Tuning an antibody Fv against KhpA

A tyrosine on a helix of the RNA-binding protein KhpA sits in the middle of the site considered here, where the antibody's heavy and light chains meet around it. Nothing below comes from experiment: the structures and the effects on binding are all computed.

Target sequence: MRDLTELVHYIAASMVDDPSQVRVSVRRGPETTYLIHVAPGEEGRVIGRQGRIIQAIRTVARTVAEPRSRVQVDVAAPKKAA

Starting Fv: VH: QVQLVQSGAEVKKPGSSVKVSCKASGGSISSLLLSWVRQAPGQGLEWMGWIFALYGLTNYAQKFQGRVIITADESSNTAYMELNSLKSEDTAVYYCAKDILTPPDYGSPSKEKWEEIWGQGTMVTVSS VL: DIVLTQTPLSLPVSLGDQASISCRSSQSFLSSNGMTLFHWYLQKPGQSPKLLIYKISKRASGVPDRFSGSGSGTDFTLKISRVEAEDLGVYFCSQLVVLEWITFGAGTKLELK

This is the structural model for those sequences.
Amino acid sequence: MRDLTELVHYIAASMVDDPSQVRVSVRRGPETTYLIHVAPGEEGRVIGRQGRIIQAIRTVARTVAEPRSRVQVDVAAPKKAA
Amino acid sequence: QVQLVQSGAEVKKPGSSVKVSCKASGGSISSLLLSWVRQAPGQGLEWMGWIFALYGLTNYAQKFQGRVIITADESSNTAYMELNSLKSEDTAVYYCAKDILTPPDYGSPSKEKWEEIWGQGTMVTVSS
Amino acid sequence: DIVLTQTPLSLPVSLGDQASISCRSSQSFLSSNGMTLFHWYLQKPGQSPKLLIYKISKRASGVPDRFSGSGSGTDFTLKISRVEAEDLGVYFCSQLVVLEWITFGAGTKLELK
Repeated sequence: MRDLTELVHYIAASMVDDPSQVRVSVRRGPETTYLIHVAPGEEGRVIGRQGRIIQAIRTVARTVAEPRSRVQVDVAAPKKAA
Repeated sequence: QVQLVQSGAEVKKPGSSVKVSCKASGGSISSLLLSWVRQAPGQGLEWMGWIFALYGLTNYAQKFQGRVIITADESSNTAYMELNSLKSEDTAVYYCAKDILTPPDYGSPSKEKWEEIWGQGTMVTVSS
Repeated sequence: DIVLTQTPLSLPVSLGDQASISCRSSQSFLSSNGMTLFHWYLQKPGQSPKLLIYKISKRASGVPDRFSGSGSGTDFTLKISRVEAEDLGVYFCSQLVVLEWITFGAGTKLELK
């Protein structure tokens, strides 16, 4: 299975103000999910208006993915302090 | 610290081809999004194409489509730009460049500087 | 394709002057897929270009705070608040569509009067 971490990271880092805090984690399952972590408050830059940017990321990822592989790309929810 | 070192100057005849090399050190060439840019004497910068070799992705500027081939060899950690059917207007300095946004290490918070790195340039002269 | 128009093409200055360089894109940033970036480069004689400002307004490492970038839509500006001798050279704007195209402006030569 092709690891899309660097591709997803590159696109996400391109869209945020602080690319040094961009991380991509991988969750294995019936689909492989690439989870994008960004600096707090920057989630919207990766999602885009009406989801336009995250959908573009998904399209590129699925184009590059191996045939018949199931790939999802999501943005991690911000972690709140108590 | 990524460094990009290019091959030496070349003199070519019209109608021939040139293949300029760009060797990476301090990082893997395949993990870089690497662009090729040229500059004719006294002129501006002209993007030719890029490669993201880890994923087998390339894209070329319309002007060079059909004449340029950009490749990478992981075993030698070297990228190549080949320009075919040379004309006198192809006389230029050719640069390879690493994009600022491809960090040297995915998966750790970076204390390293994320920098766009350019090779030193390769002069190609096409004399008729 | 995107065309970037820089003005002026030549900018004669005295040291200590404020300088302003404009770049206009033939396509609106807002009409793209949203993955369009805008950068500025400086090229000194005999050197490779060096990234100066990325993502419209972010200074690259080592770039003094007298350099500032701004803009939106189709119009972008680079300002130097107080020109120093090391700032002389040719400035290029660049528009990049992520994983598609890169375009450069024709350049603005910043030179002494």

Numbering runs sequentially along each chain, not by an antibody scheme. Antibody residues are labelled heavy or light; the rest, including that tyrosine, Y10, belong to the target. Each variant is built on and compared with the incumbent, the best design so far, which is initially the starting Fv.

The first variant, heavy L57Y + heavy Y106N + light K55S, is predicted to bind far more weakly and cannot be placed reliably on the target. In the incumbent, heavy L57 touches V64, heavy Y106 lies against E6 and H9, and light K55 hydrogen-bonds to the backbone of A13, S14 and V16. Serine is probably too short to reach that backbone, but any of the substitutions could be responsible.

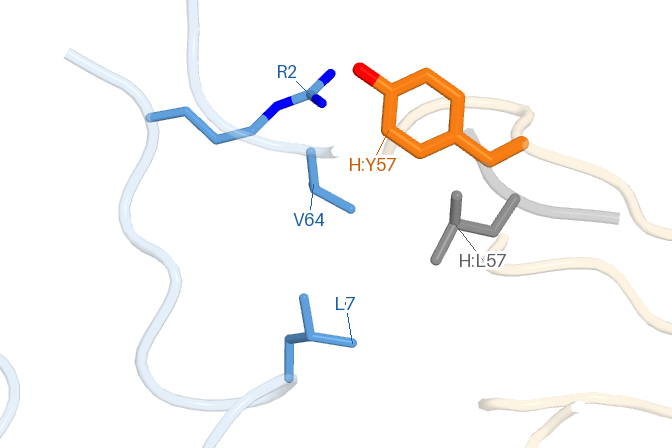
Heavy L57Y overlaid on the earlier pose near R2, L7 and V64, with the old side chain gray, the new one orange and target residues blue. Here and below, any dashes link polar atoms that lie close in one sampled model; the discussion ignores those that don't recur across predictions.

With light L99W alone, predicted affinity is much lower and the binding geometry becomes uncertain. The leucine rests against Y10 and I11, in a space that may be too tight for an indole ring.

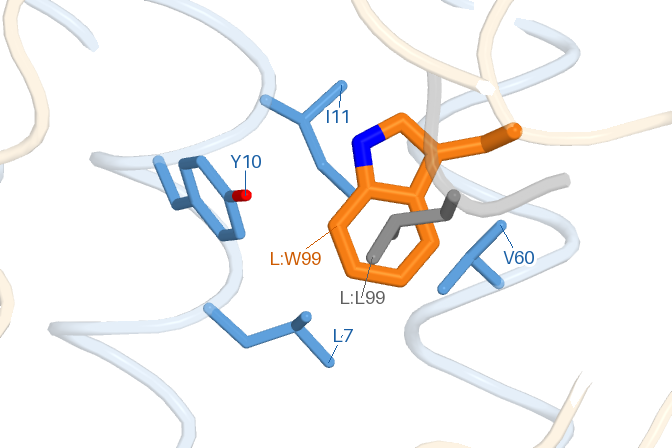
Light L99W beside L7, Y10, I11 and V60.

Light S31G + light S32A + light L99T is predicted to weaken binding sharply, leaving no dependable pose. Light S31 has no stable contact and light S32 only grazes R52, so suspicion falls on the smaller, more polar threonine facing Y10 and I11, though a change in loop shape could contribute.

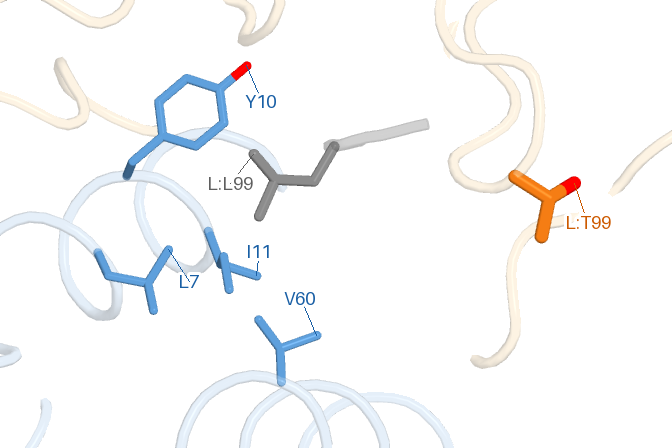
Light L99T overlaid on the earlier pose near Y10 and I11.

For heavy Y55R + light N33M + light G34A, the modelled interface deteriorates severely and no clear pose emerges. Heavy Y55 nestles among R2, L4, E6, L7 and V64 and hydrogen-bonds to the backbone of D3, E6 and L7, a partly hydrophobic niche that may suit arginine poorly. Light N33 and light G34 merely skim the target around I53.

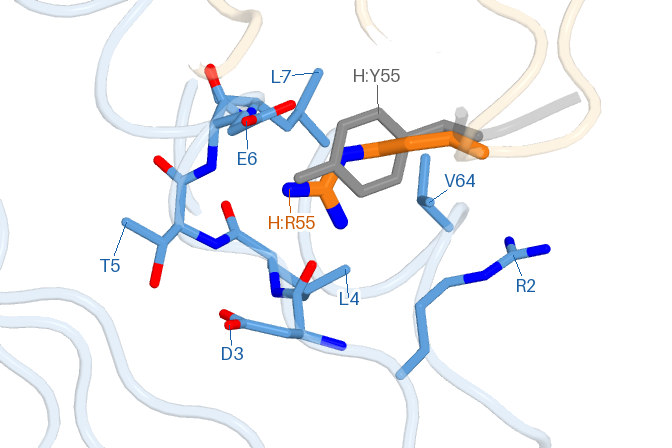
Heavy Y55R overlaid on the earlier pose near D3, E6, L7 and V64.

Heavy Y55S + heavy L101I + light K58I is also predicted to bind far more weakly, with its placement unresolved. Serine keeps a hydroxyl but lacks the tyrosine's ring and reach. Isoleucine cannot form light K58's salt bridge to D17, and heavy L101, against Y10 and S14, changes shape too, so the causes cannot be separated.

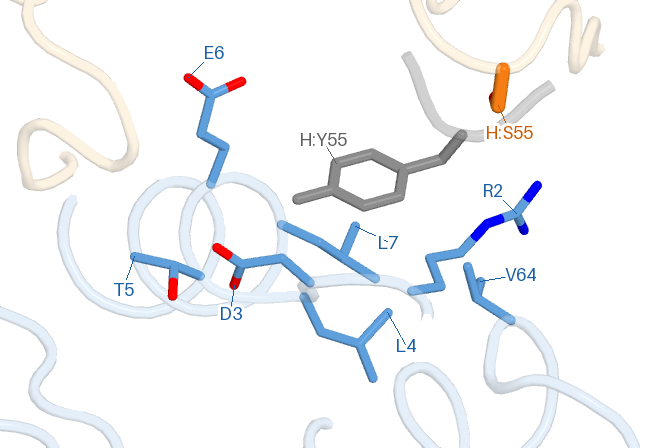
Heavy Y55S overlaid on the earlier pose near L4, E6 and L7.

Predicted affinity is lower for heavy D99W + light S32W + light K58Y. Heavy W99 gives up the aspartate's hydrogen bond and contact with Y10, light W32 only brushes A56, and light Y58 trades the D17 salt bridge for a hydrogen bond. Heavy Y106 also leaves H9, and light V98 leaves Y10. The added bulk apparently does not repay these losses.

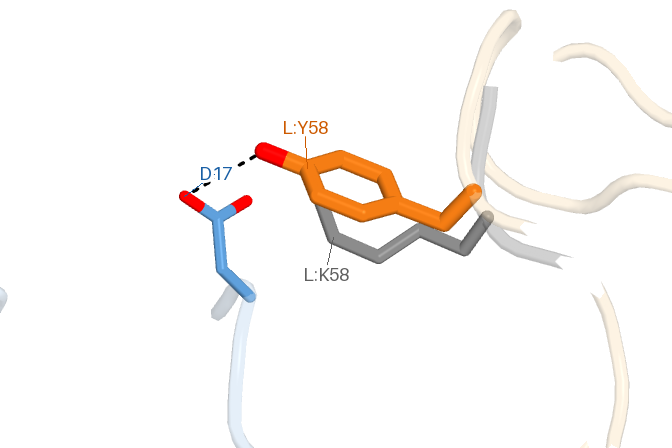
Light K58Y next to D17.

Light S31E + light G34N + light V98K is predicted to weaken binding greatly, and the model settles on no convincing pose. The first two positions have little or no target contact, whereas light V98 sits against Y10, I11 and S14. A charge on that largely nonpolar patch is a plausible cause.

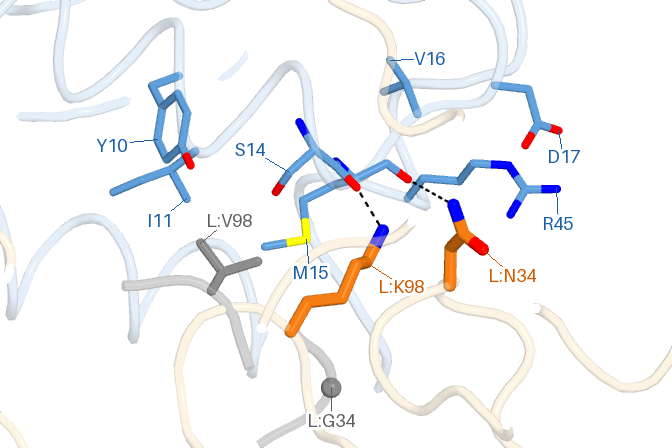
Light V98K and light G34N with Y10, I11, S14 and M15.

Light M35F is predicted to bind more weakly. Phenylalanine meets the same residues as methionine, I11, M15, I53 and A56, so the contacts do not explain the result. A flexible chain may simply fit better than a rigid ring.

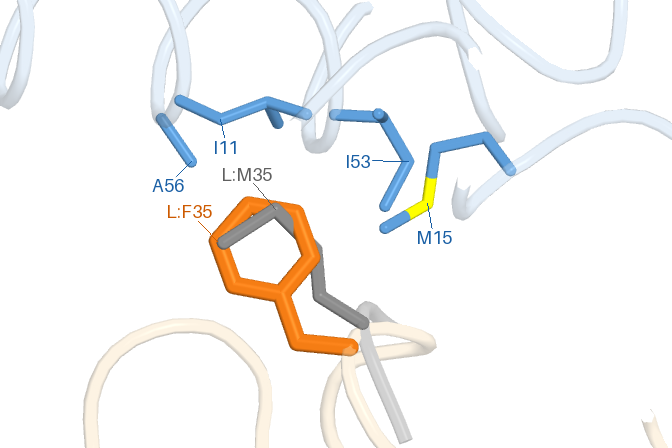
Light M35F among I11, M15, I53 and A56.

With heavy L33F + heavy Y55L + light G34V, the modelled interface deteriorates badly and the pose is left in doubt. Leucine has no hydroxyl to reproduce heavy Y55's side-chain hydrogen bonds. The phenylalanine could also crowd Y10, which heavy L33 touches, and valine restricts a loop position near M15 and I53.

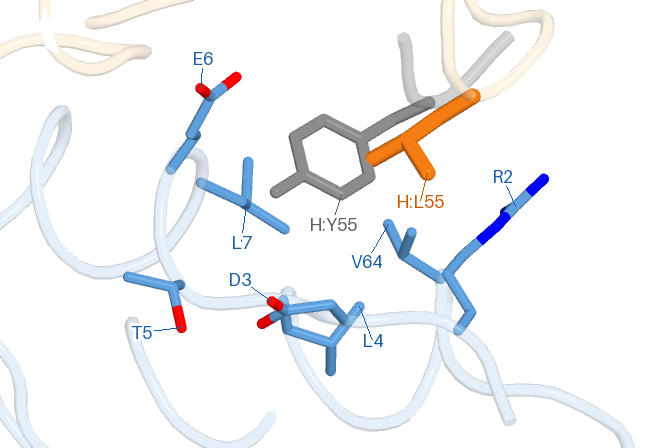
Heavy Y55L overlaid on the earlier pose near D3, E6 and L7.

Heavy F52W + heavy Y55F + light L37N has much lower predicted affinity and no trustworthy placement. It enlarges the ring against L7, removes heavy Y55's hydroxyl and puts a polar group where light L37 meets S14. Each could disturb the fit. After all these variants, the starting Fv remains the incumbent.

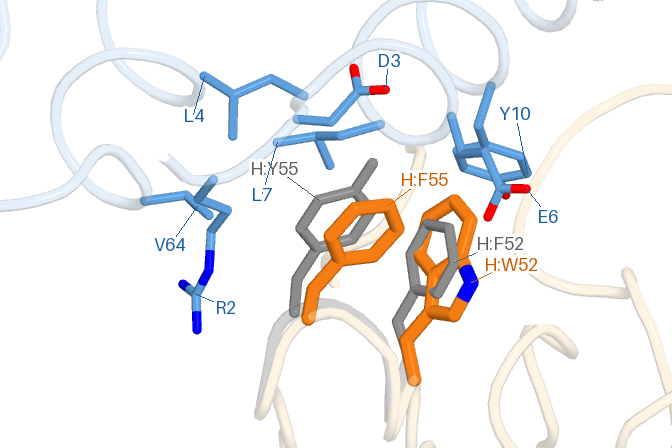
Heavy Y55F and heavy F52W overlaid on the earlier pose near E6, L7 and Y10.

Heavy I100R + heavy L101I + light G34E is predicted to strengthen binding, and becomes the incumbent. Where glycine only skimmed M15 and I53, light E34 lies along R52 and I53, forms a salt bridge with R52 and hydrogen-bonds to the R49 backbone. Neither new heavy residue holds a steady contact, but their loop gains others: heavy P109 meets R23, and heavy Y106 and heavy S110 form backbone hydrogen bonds with V24 and S20. Light K55 loses its bond to S14. The new charge pair is an appealing explanation, although no variant isolates it.

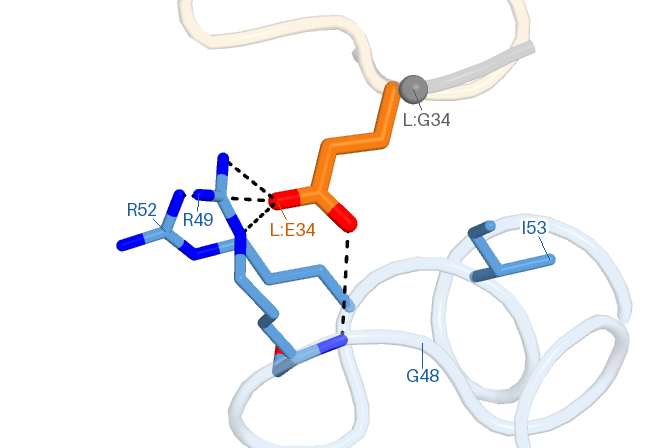
Light G34E with R49, R52 and I53.

Adding heavy W114L gives higher predicted affinity, and this variant takes over as incumbent. The tryptophan, by now against S14, gives way to a leucine touching P19 and S20. Heavy I101 reaches S14, while heavy P103 and heavy P104 take over E6 and H9 from heavy Y106, which also loses its bond to V24. The smaller side chain seems to let this loop, CDR-H3, settle differently along the helix.

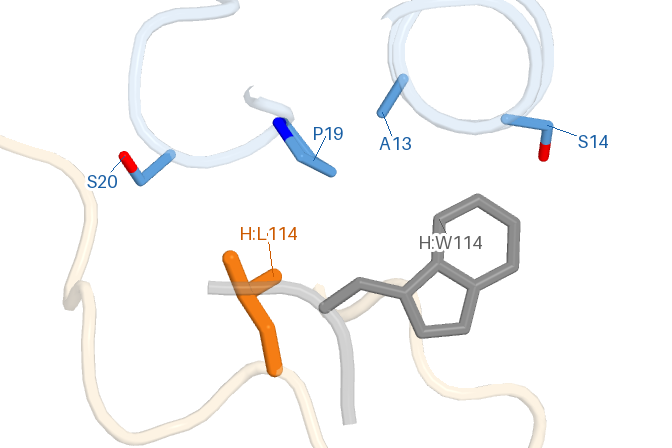
Heavy W114L near S14, P19 and S20.

Heavy Y55F + heavy D99N + heavy P109E is predicted to bind far more weakly. The pose shifts, and heavy F55 ends up against I11, M15, A56 and I57, away from the tyrosine's niche. Heavy N99 no longer holds Y10, and heavy E109 loses the proline's faint contact with R23. Heavy S31 and heavy L54 release E6, and heavy F52 releases Y10. The missing hydroxyl and carboxylate may both have helped fix the orientation.

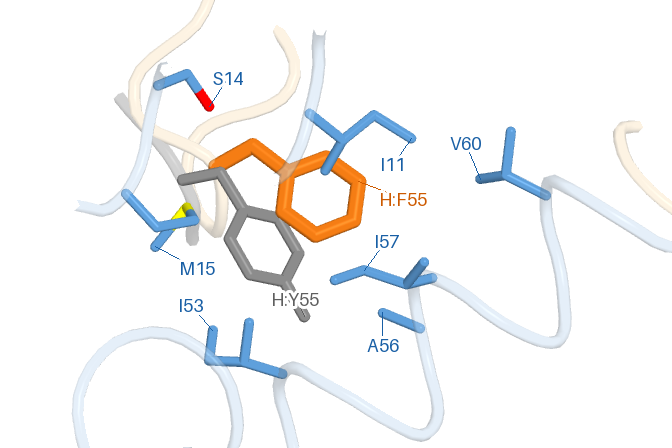
Heavy Y55F near I11, M15, A56 and I57, with the old binder overlaid on the new pose.

For heavy F52M + heavy Y55Q + light L37Y, predicted affinity is far lower and the complex is poorly defined. The incumbent's heavy F52 spans L7 and Y10, and its light L37 touches M15. Replacing both heavy-chain rings with flexible chains probably loosens the fit, and the new tyrosine may crowd M15.

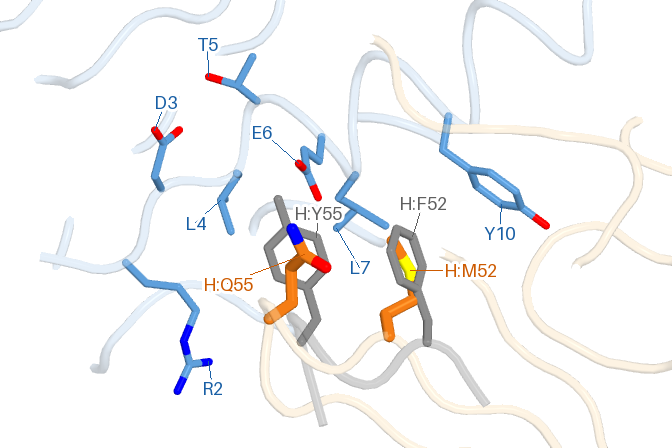
Heavy Y55Q and heavy F52M near E6, L7 and Y10.

Heavy F52L on its own is predicted to weaken binding severely. Leucine only grazes L7 and misses Y10. Heavy S31 and heavy Y55 both lose their hold on E6, although light K55 regains its bond to S14. The phenyl ring thus appears to support its neighbours as well as making contacts of its own.

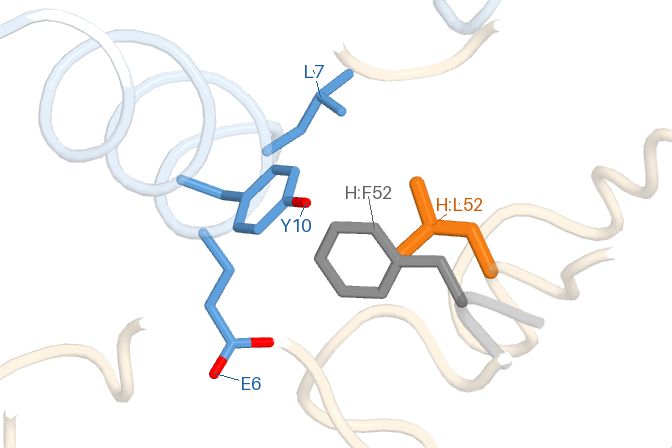
Heavy F52L beside E6, L7 and Y10.

With heavy Y55S alone, the modelled interface deteriorates drastically and no reliable pose remains. This substitution is therefore sufficient for a large predicted loss, presumably because serine can neither fill the niche between L4, L7 and V64 nor reach the backbone of D3, E6 and L7.

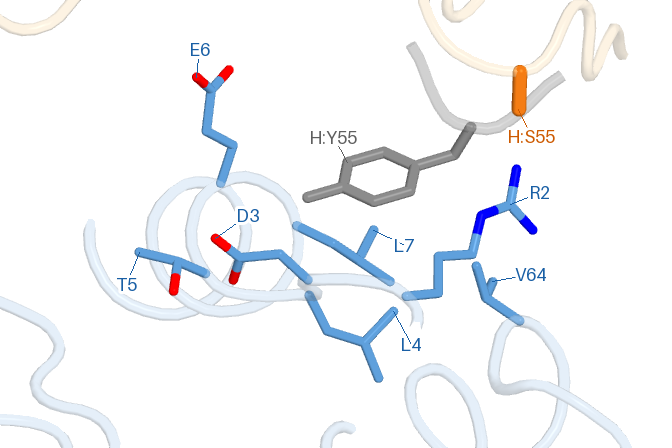
Heavy Y55S overlaid on the earlier pose near D3, L4, L7 and V64.

The best design overall carries heavy I100R + heavy L101I + heavy W114L + light G34E. It is predicted to bind far more tightly than the starting Fv, with a confidently modelled interface.

Final Fv: VH: QVQLVQSGAEVKKPGSSVKVSCKASGGSISSLLLSWVRQAPGQGLEWMGWIFALYGLTNYAQKFQGRVIITADESSNTAYMELNSLKSEDTAVYYCAKDRITPPDYGSPSKEKLEEIWGQGTMVTVSS VL: DIVLTQTPLSLPVSLGDQASISCRSSQSFLSSNEMTLFHWYLQKPGQSPKLLIYKISKRASGVPDRFSGSGSGTDFTLKISRVEAEDLGVYFCSQLVVLEWITFGAGTKLELK

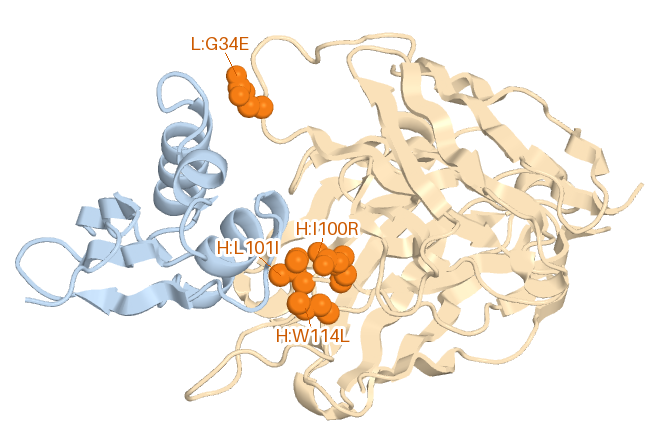
The final complex, with the target pale blue, the Fv pale orange and side chains that differ from the start as orange spheres.

The predictions favor a binder that keeps tyrosine at heavy 55, where a ring and hydroxyl fit the start of the target's helix, and phenylalanine at heavy 52, across L7 and Y10. Around Y10 and I11 they favor modest aliphatic side chains at heavy 33, heavy 101, light 98 and light 99, with heavy D99 hydrogen-bonding to Y10. Methionine is preferred to phenylalanine at light 35, and leucine to tryptophan at heavy 114. At the edges, the best model pairs light E34 with R52, and light K55 and light K58 with D17, though these charges are only tested alongside other substitutions. The changes to avoid are shrinking the heavy-chain aromatics at 52 and 55, forcing large rings into the light chain's aliphatic contacts and, less certainly, putting polar or charged groups against Y10 and I11 where nonpolar ones now sit.